The target is a zonular occludens toxin domain-containing protein from the Vibrio harveyi group. The site spans several helices, a strand and nearby loops, mixing nonpolar and charged side chains.

Target sequence: MIYAISGRPGGGKTYEAVAYHIIPAIKDGRKVITNITLNIDWFVKIFGVEVRELIKIVDGRLTDFGSTSRPFSQIEDYSDEWRNENGQGPLYVVDEAHMSLPSRGLPAPILEWYSIHRHYGVDIILLTQNLRKLHRDIKDMVEVTYRCTKNTAMGSDKSYTKKVQDGCNGEVVNTATRFYKSEFFPFYKSHSQSNKAVVEAQAKDIRPFWKRGIGSRSCFTFRCRLAVQYLGLVVRW

The starting design is a 70-residue helical minibinder: QQEEKKKKKMKAFDKMFDALEREQEISEQESSSDETEEEEEERAQQFEQNDQEMEELFAELMKAAEEEDQ

Predicted starting complex, target first:
């Protein structure tokens, strides 16, 4: 099955992918292949050393001119023989998919691989802020899109809205509010440069939420959790 | 002994994802405009209790993981 997760940077796309797709897949013993910057040592701490066999990070490849190709832009990036007991293949999570699967210049072997992904028994999640730049035939293969939108100033700044949409352009069939759980932040690193202070907070003190919200009905999300840190320390306060 | 510790960690994870599912069900109820202030307060309390349970389950998971490393 091919899914898309769309939305602006900081709108919850990466969190949605990690918390609700990657971590559950790993928990169920499914191999994950991704270019998201996962904190492998944190996965090992939680799931044990065997989790290293279930995570494959796809980095750029060095070209003949010393530059790095984009992850998932070469057919070799998709090759993996891992299967579970039921013959299910890996979960592929492609961040910035519009860069790897552009509307022009997409190699035919990659397009074919996507068109027959069910034959390989794989599932694919495409993260992008710009669905319009994705190759048209890839968009036509997307069965479900999760549109993640950061909640505005009148809402909670600790939540995002997920809209479930049929295909890339179909009707919204479901809408849900998801709240960020700081317990999931250590599993990955955000690529946004504007998030440097947030990334440092995630790495150092794992604070549950910022309390700078504008007045809203989300009073249950403003409850203080600052005395509890979960990075291997139990605060006895 | 190692297998029992792994089972405890997986149980904590299962309960964490059950709590996430309950959170989504609670948040889906808030779209009603017919909700009274009392009903909104009850939903907020349920959400807070669920969120606190999530923290406690994750703390249990972290403690079990640290014990395994020693």
């Amino acid at each position: 099955m091919i899914y898309a997760i769309s939305g602006r940077p900081g709108g919850g796309k990466t969190y949605e992918a990690v918390a609700y797709h990657i971590i559950p897949a790993i928990k169920d013993g499914r191999k994950v292949i991704t270019n998201i910057t996962l904190n492998i040592d944190w996965f090992v701490k939680i799931f044990g050393v065997e989790v290293r066999e279930l995570i494959k990070i796809v980095d750029g490849r060095l070209t003949d001119f010393g530059s790095t190709s984009r992850p998932f832009s070469q057919i070799e990036d998709y090759s993996d023989e891992w299967r579970n007991e039921n013959g299910q293949g890996p979960l592929y999570v492609v961040d910035e998919a519009h860069m790897s699967l552009p509307s022009r210049g997409l190699p035919a072997p990659i397009l074919e691989w996507y068109s027959i992904h069910r034959h390989y028994g794989v599932d694919i999640i495409l993260l992008t802020q710009n669905l319009r730049k994705l190759h048209r035939d890839i968009k036509d293969m997307v069965e479900v899109t999760y549109r993640c939108t950061k909640n505005t100033a009148m809402g909670s700044d600790k939540s995002y809205t997920k809209k479930v949409q049929d295909g890339c352009n179909g009707e919204v069939v479901n809408t849900a509010t998801r709240f960020y759980k700081s317990e999931f932040f250590p599993f990955y690193k955000s690529h946004s440069q504007s998030n440097k202070a947030v990334v440092e907070a995630q790495a150092k003190d794992i604070r549950p939420f910022w309390k700078r919200g504008i007045g809203s009905r989300s009073c249950f999300t403003f409850r203080c959790r600052l005395a509890v840190q979960y990075l291997g320390l139990v605060v006895r306060w | 002994q190692q297998e029992e510790k792994k089972k405890k960690k997986m149980k904590a994870f299962d309960k964490m994802f059950d709590a996430l599912e309950r959170e989504q069900e609670i948040s889906e109820q808030e779209s009603s405009s017919d909700e009274t202030e009392e009903e909104e307060e009850e939903r907020a309390q349920q959400f807070e209790q669920n969120d606190q349970e999530m923290e406690e389950l994750f703390a249990e998971l972290m403690k079990a993981a640290e014990e395994e490393d020693q």

All structures and binding effects here are model predictions, not experimental findings. Each mutant is made from, and compared with, the best binder so far, called the incumbent.

Q: The starting design cannot be placed reliably on the target. With glutamine 24 to aspartate, in its first helix, is it a tighter or a looser binder?

A: Tighter, by prediction, and this mutant becomes the incumbent. Asp24 rests against the target's Arg178 and forms a salt bridge, a charge pairing that plausibly anchors the helix to the strand.

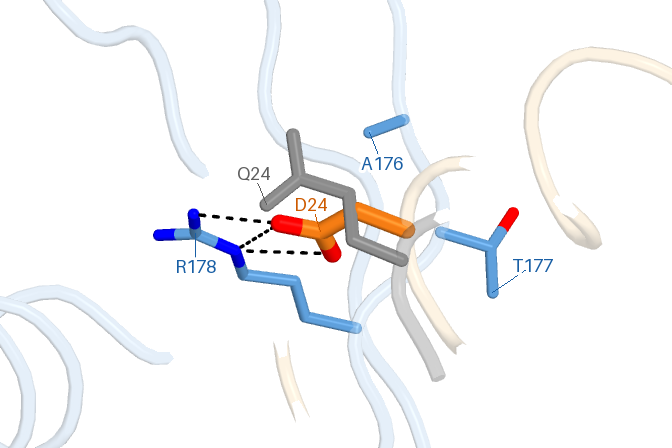
Glutamine 24 to aspartate, with the old side chain gray, the new one orange and target Ala176, Thr177 and Arg178 blue. Here and below, any dashes link polar atoms that lie close in one sampled model; the text follows the consensus of the predictions, so the two can differ.

Q: Binder Asp24 and Asp51 form salt bridges with target Arg178 and Lys181, respectively. Does swapping aspartate 24 to glutamate and aspartate 51 to glutamate reduce affinity?

A: Yes, predicted affinity falls, and the incumbent stays. The mutant has no dependable placement. Both charges survive, so the extra length probably suits one or both bridges poorly.

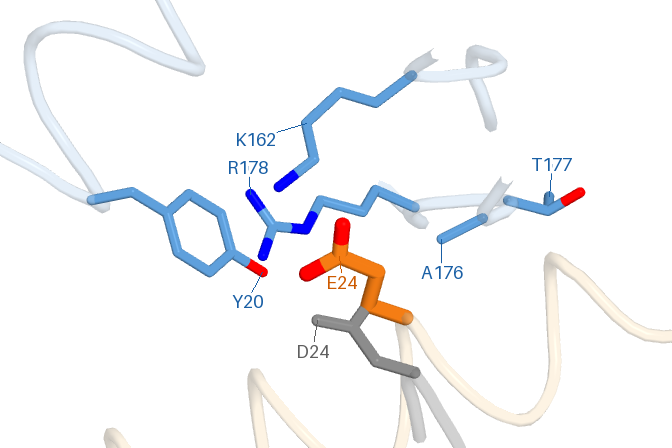
Aspartate 24 to glutamate, overlaid on the earlier pose near target Ala176, Thr177 and Arg178.

Q: On the binder's second helix, Phe47 lies against target Phe179, and Glu55 grazes target Glu183. Where does phenylalanine 47 to leucine with glutamate 55 to leucine belong: stronger binder, weaker binder or no change?

A: Essentially no predicted change, so neither swap is kept. The binder shifts, but each leucine keeps its predecessor's contact, suggesting that a smaller nonpolar group can serve at 47.

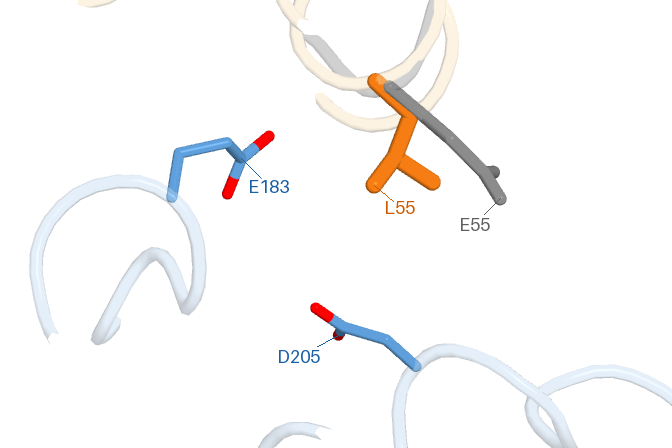
Glutamate 55 to leucine, near target Glu183 and Asp205.

Q: Lys9, early in the binder's first helix, hydrogen-bonds to the backbone of target Ile46. Would lysine 9 to isoleucine make a stronger or a weaker candidate?

A: Much stronger, the model suggests, and it becomes the incumbent. Ile9 nestles against Ile46, and the binder moves so that its Glu66 gains a salt bridge with target Lys45. A branched hydrocarbon probably suits this nonpolar spot better than lysine, and the new bridge may add to the gain.

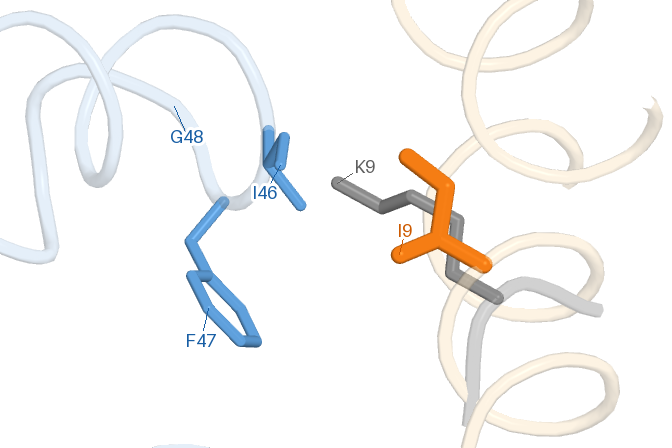
Lysine 9 to isoleucine, beside target Ile46, Phe47 and Gly48.

Q: Binder Met10 leans on target Lys27 and Phe47, while binder Ser27 hydrogen-bonds to the backbone of target Thr177. Is binding preserved with methionine 10 to glutamate and serine 27 to tryptophan?

A: No, predicted binding is reduced, and both are dropped. Trp27 hydrogen-bonds to Thr177 and reaches target Phe179 and Phe209, but Glu10 retains only Lys27. The shifted binder's Met16 also leaves target Phe184. Lost nonpolar contact may outweigh the additions, though neither swap can be singled out.

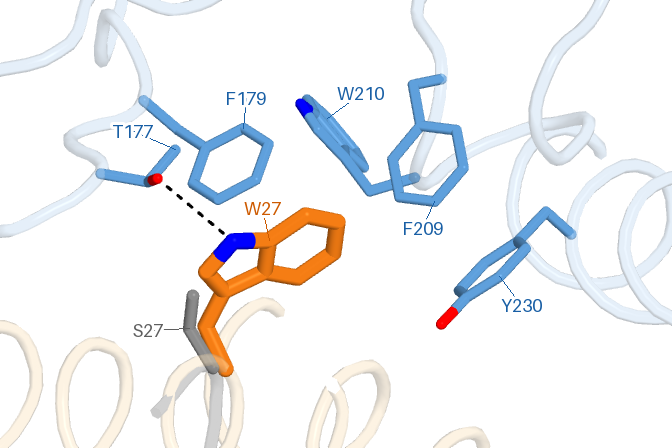
Serine 27 to tryptophan, among target Thr177, Phe179 and Phe209.

Q: The incumbent's Asp24 still pairs with target Arg178. How does the reversion, aspartate 24 to glutamine, change affinity?

A: It is predicted to lower it, so aspartate stays. The binder shifts, and Gln24 only brushes target Ala176, Thr177 and Arg178. A neutral amide cannot form the salt bridge, which likely explains the loss.

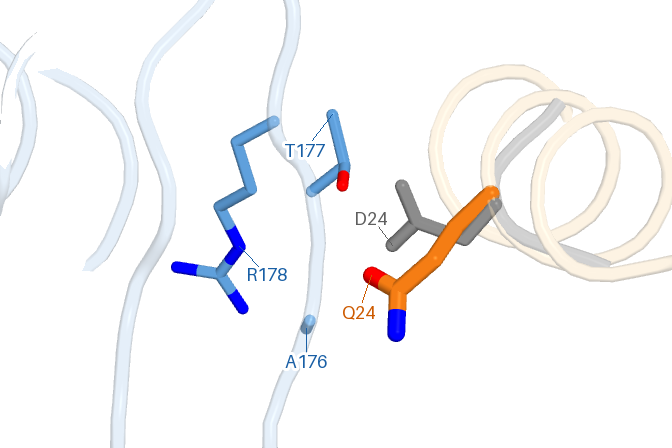
Aspartate 24 to glutamine, beside target Ala176, Thr177 and Arg178.

Q: Binder Glu23 touches target Phe179 and forms a salt bridge with target Lys181. Is the glutamate 23 to tyrosine mutant tighter or looser than the incumbent?

A: Far looser in the model, and it is discarded. No reliable bound arrangement emerges. Tyrosine removes the charge facing Lys181 and adds a bulky ring, either of which could be responsible.

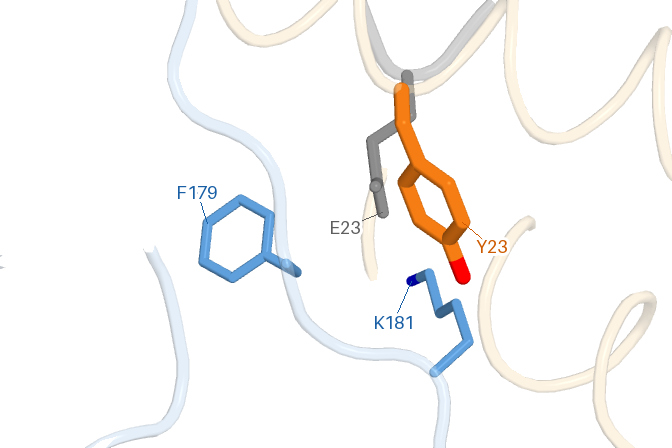
Glutamate 23 to tyrosine, overlaid on the earlier pose by target Phe179 and Lys181.

Q: Does aspartate 24 to serine, at the binder's salt bridge with target Arg178, reduce affinity?

A: Yes, computed affinity drops, and the incumbent stands. Ser24 merely skims target Ala176 and Thr177. The binder moves, gaining some contacts but losing those from its Ser27 to target Thr177's backbone and its Met54 to target Phe184. Like glutamine, serine seems to suffer from lacking a negative charge.

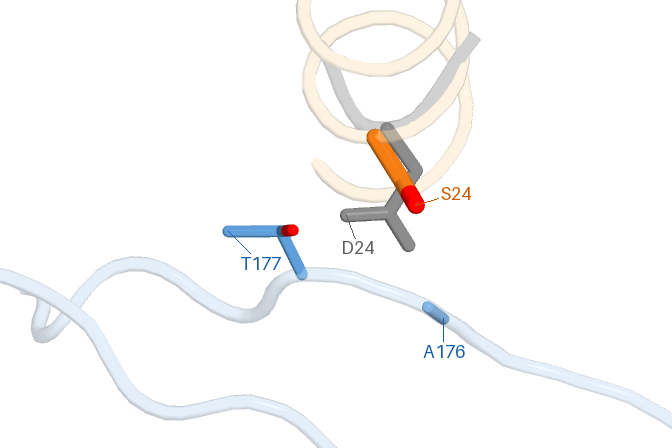
Aspartate 24 to serine, near target Ala176 and Thr177.

Q: Ala65, late in the binder's second helix, scarcely reaches target Lys45 and Ile46. Does alanine 65 to isoleucine count as stronger, weaker or no change?

A: Weaker, by prediction, so alanine remains. Ile65 does settle against Ile46, but the binder shifts and its Glu66 parts from Lys45. The added bulk apparently costs a salt bridge worth more than the new contact.

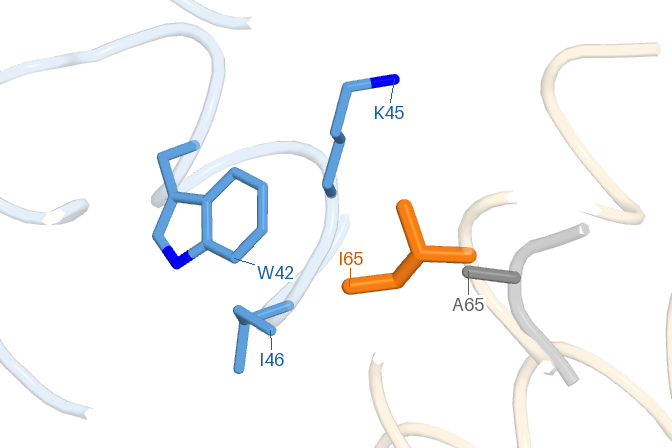
Alanine 65 to isoleucine, by target Trp42, Lys45 and Ile46.

Q: Binder Glu55 lightly touches target Glu183, as binder Ala65 does target Lys45 and Ile46. Would glutamate 55 to aspartate with alanine 65 to tyrosine be a stronger or a weaker candidate?

A: Much weaker, as modelled, and neither is kept. Tyr65 contacts both its neighbors and hydrogen-bonds to Lys45's backbone, while Asp55 sits near the similarly negative Glu183. The displaced binder's Ile9 and Leu61 lose Ile46, and its Met54 loses target Phe184. Repulsion, crowding or both could be at work.

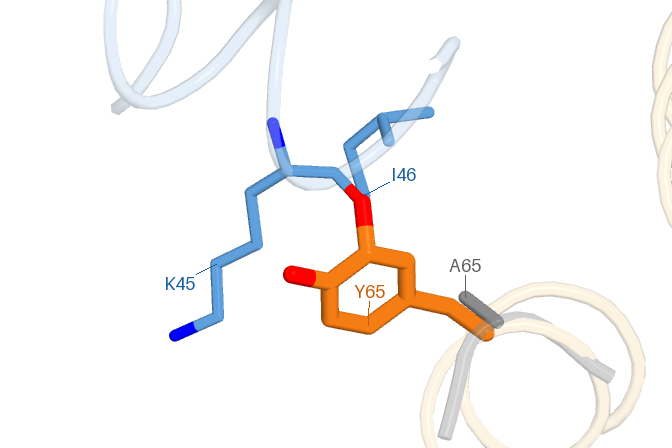
Alanine 65 to tyrosine, beside target Lys45 and Ile46.

Q: Phe13, on the binder's first helix, sits among target Ile23, Lys27, Ile46 and Phe47. Is binding preserved with phenylalanine 13 to glutamate?

A: No, predicted binding is greatly reduced, and phenylalanine stays. The model finds no convincing placement, probably because a charge in this largely oily pocket sheds water without replacing the ring's contacts.

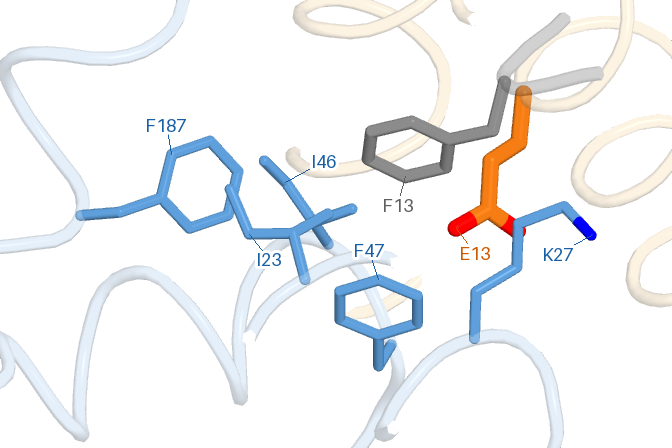
Phenylalanine 13 to glutamate, overlaid on the earlier pose among target Ile23, Lys27, Ile46 and Phe47.

Q: Binder Phe13 occupies that pocket, and binder Glu23 meets target Phe179 and Lys181. How does phenylalanine 13 to tyrosine with glutamate 23 to valine change affinity?

A: It is expected to lower it sharply, so the incumbent remains. The mutant's position is uncertain. Valine forfeits the salt bridge, and tyrosine's hydroxyl may fit the pocket poorly, but their effects cannot be separated.

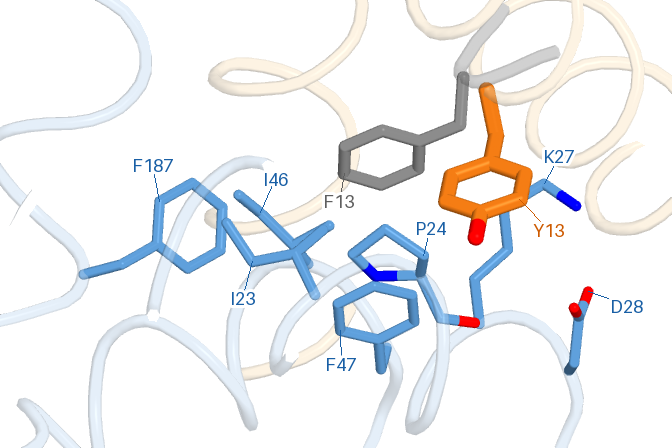
Phenylalanine 13 to tyrosine, overlaid on the earlier pose among target Ile23, Lys27, Ile46 and Phe47.

Q: Met54, on the binder's second helix, lies across target Lys181 and Phe184. Does methionine 54 to histidine give a tighter or a looser binder?

A: A far looser one, by prediction, and it is set aside. His54 keeps Lys181 and hydrogen-bonds to target Glu183, but loses Phe184. As the binder shifts, its Met16 also leaves Phe184 and its Met62 leaves target Lys45. A polar ring seems a poor substitute for a flexible nonpolar chain here.

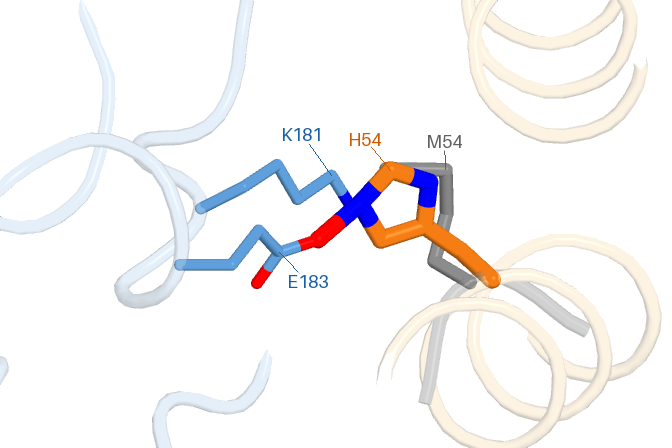
Methionine 54 to histidine, next to target Lys181 and Glu183.

Q: Binder Asp14 forms a salt bridge with target Lys27. Does aspartate 14 to asparagine reduce affinity?

A: Yes, modelled affinity falls steeply, and aspartate stays. No trustworthy pose results. Asparagine is nearly the same size, which points to the lost charge as the cause.

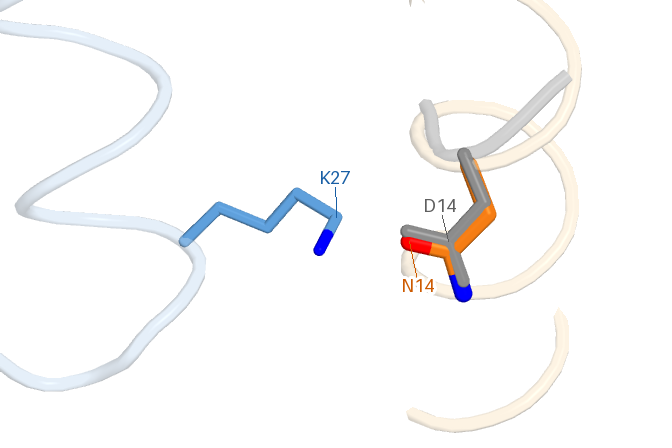
Aspartate 14 to asparagine, overlaid on the earlier pose beside target Lys27.

Q: Binder Phe17 contacts target Ile23, Pro24, Lys27 and Phe184, while binder Glu55 just reaches target Glu183. Is phenylalanine 17 to tyrosine with glutamate 55 to glutamine classed as stronger, weaker or no change?

A: Stronger in the prediction, and both swaps enter the incumbent. Tyr17 gives up Lys27, keeps its other partners and meets target Ala19, hydrogen-bonding to its backbone. Gln55 makes a backbone hydrogen bond with Glu183, and the shifted binder's Asn50 hydrogen-bonds to target Lys181. The new bonds and relief of charge repulsion may both help, but neither swap is tested alone.

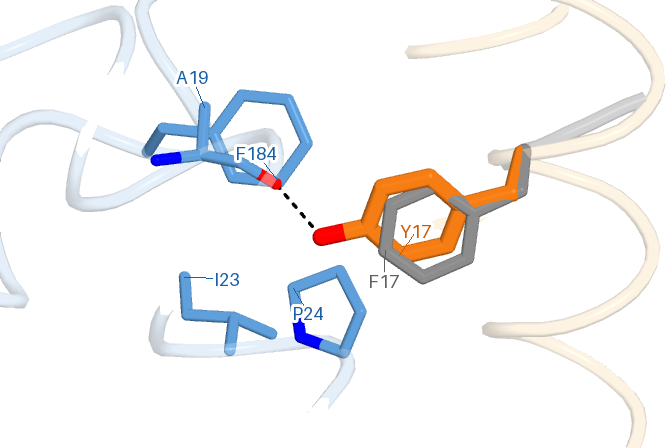
Phenylalanine 17 to tyrosine, among target Ala19, Ile23, Pro24 and Phe184.

Q: Binder Ile9 rests on target Ile46, and binder Asp24 pairs with target Arg178. Would isoleucine 9 to alanine with aspartate 24 to tyrosine be a stronger or a weaker candidate?

A: Much weaker, the model indicates, so the incumbent holds. Ala9 instead touches target Phe47, and Tyr24 target Ala176. The binder moves and, despite some new contacts, its Met10, Asn50 and Met54 each lose one. Losing the salt bridge and shrinking the nonpolar side chain may both contribute.

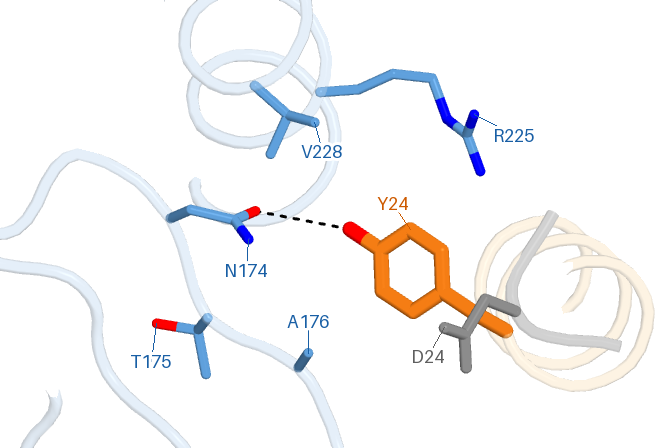
Aspartate 24 to tyrosine, near target Asn174, Thr175 and Ala176.

Q: Which design is best overall?

A: The one combining lysine 9 to isoleucine, phenylalanine 17 to tyrosine, glutamine 24 to aspartate and glutamate 55 to glutamine. It has a confidently modelled interface and is predicted to bind far better than the start.

Final sequence: QQEEKKKKIMKAFDKMYDALEREDEISEQESSSDETEEEEEERAQQFEQNDQEMQELFAELMKAAEEEDQ

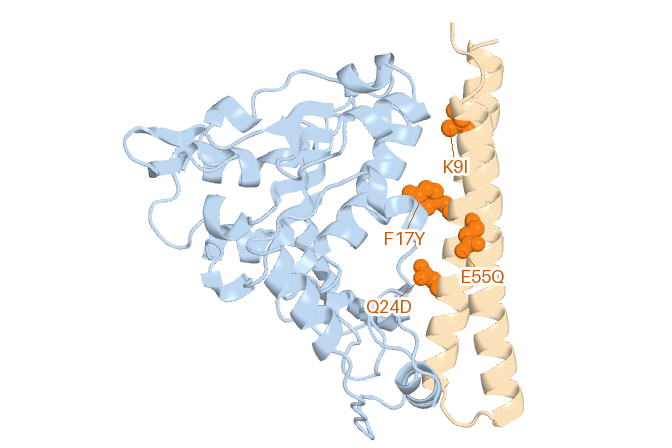
The final complex, with the target pale blue, the binder pale orange and side chains that differ from the start as orange spheres.

Q: What does this target want from a binder?

A: The predictions favor a nonpolar core flanked by matched charges. Binder Ile9, Met10, Phe13, Phe58, Leu61 and Met62 cover the patch around target Ile46 and Phe47, while binder Met16, Tyr17, Leu20 and Met54 surround target Phe184. Single swaps support isoleucine at 9, phenylalanine at 13 and methionine at 54. Tyrosine at 17 and glutamine at 55 are favored as a pair.

They also favor acids facing the target's basic residues: binder Asp14, Glu23 and Asp24 opposite target Lys27, Lys181 and Arg178, respectively. Less direct evidence supports binder Asp51 and Glu66 opposite target Lys181 and Lys45.

The predictions argue against neutralizing those acids, lengthening binder Asp24 and Asp51 together, putting polar groups at binder positions 13 or 54, and adding bulk at 65. An extra local contact tends not to pay when it displaces the core or a salt bridge.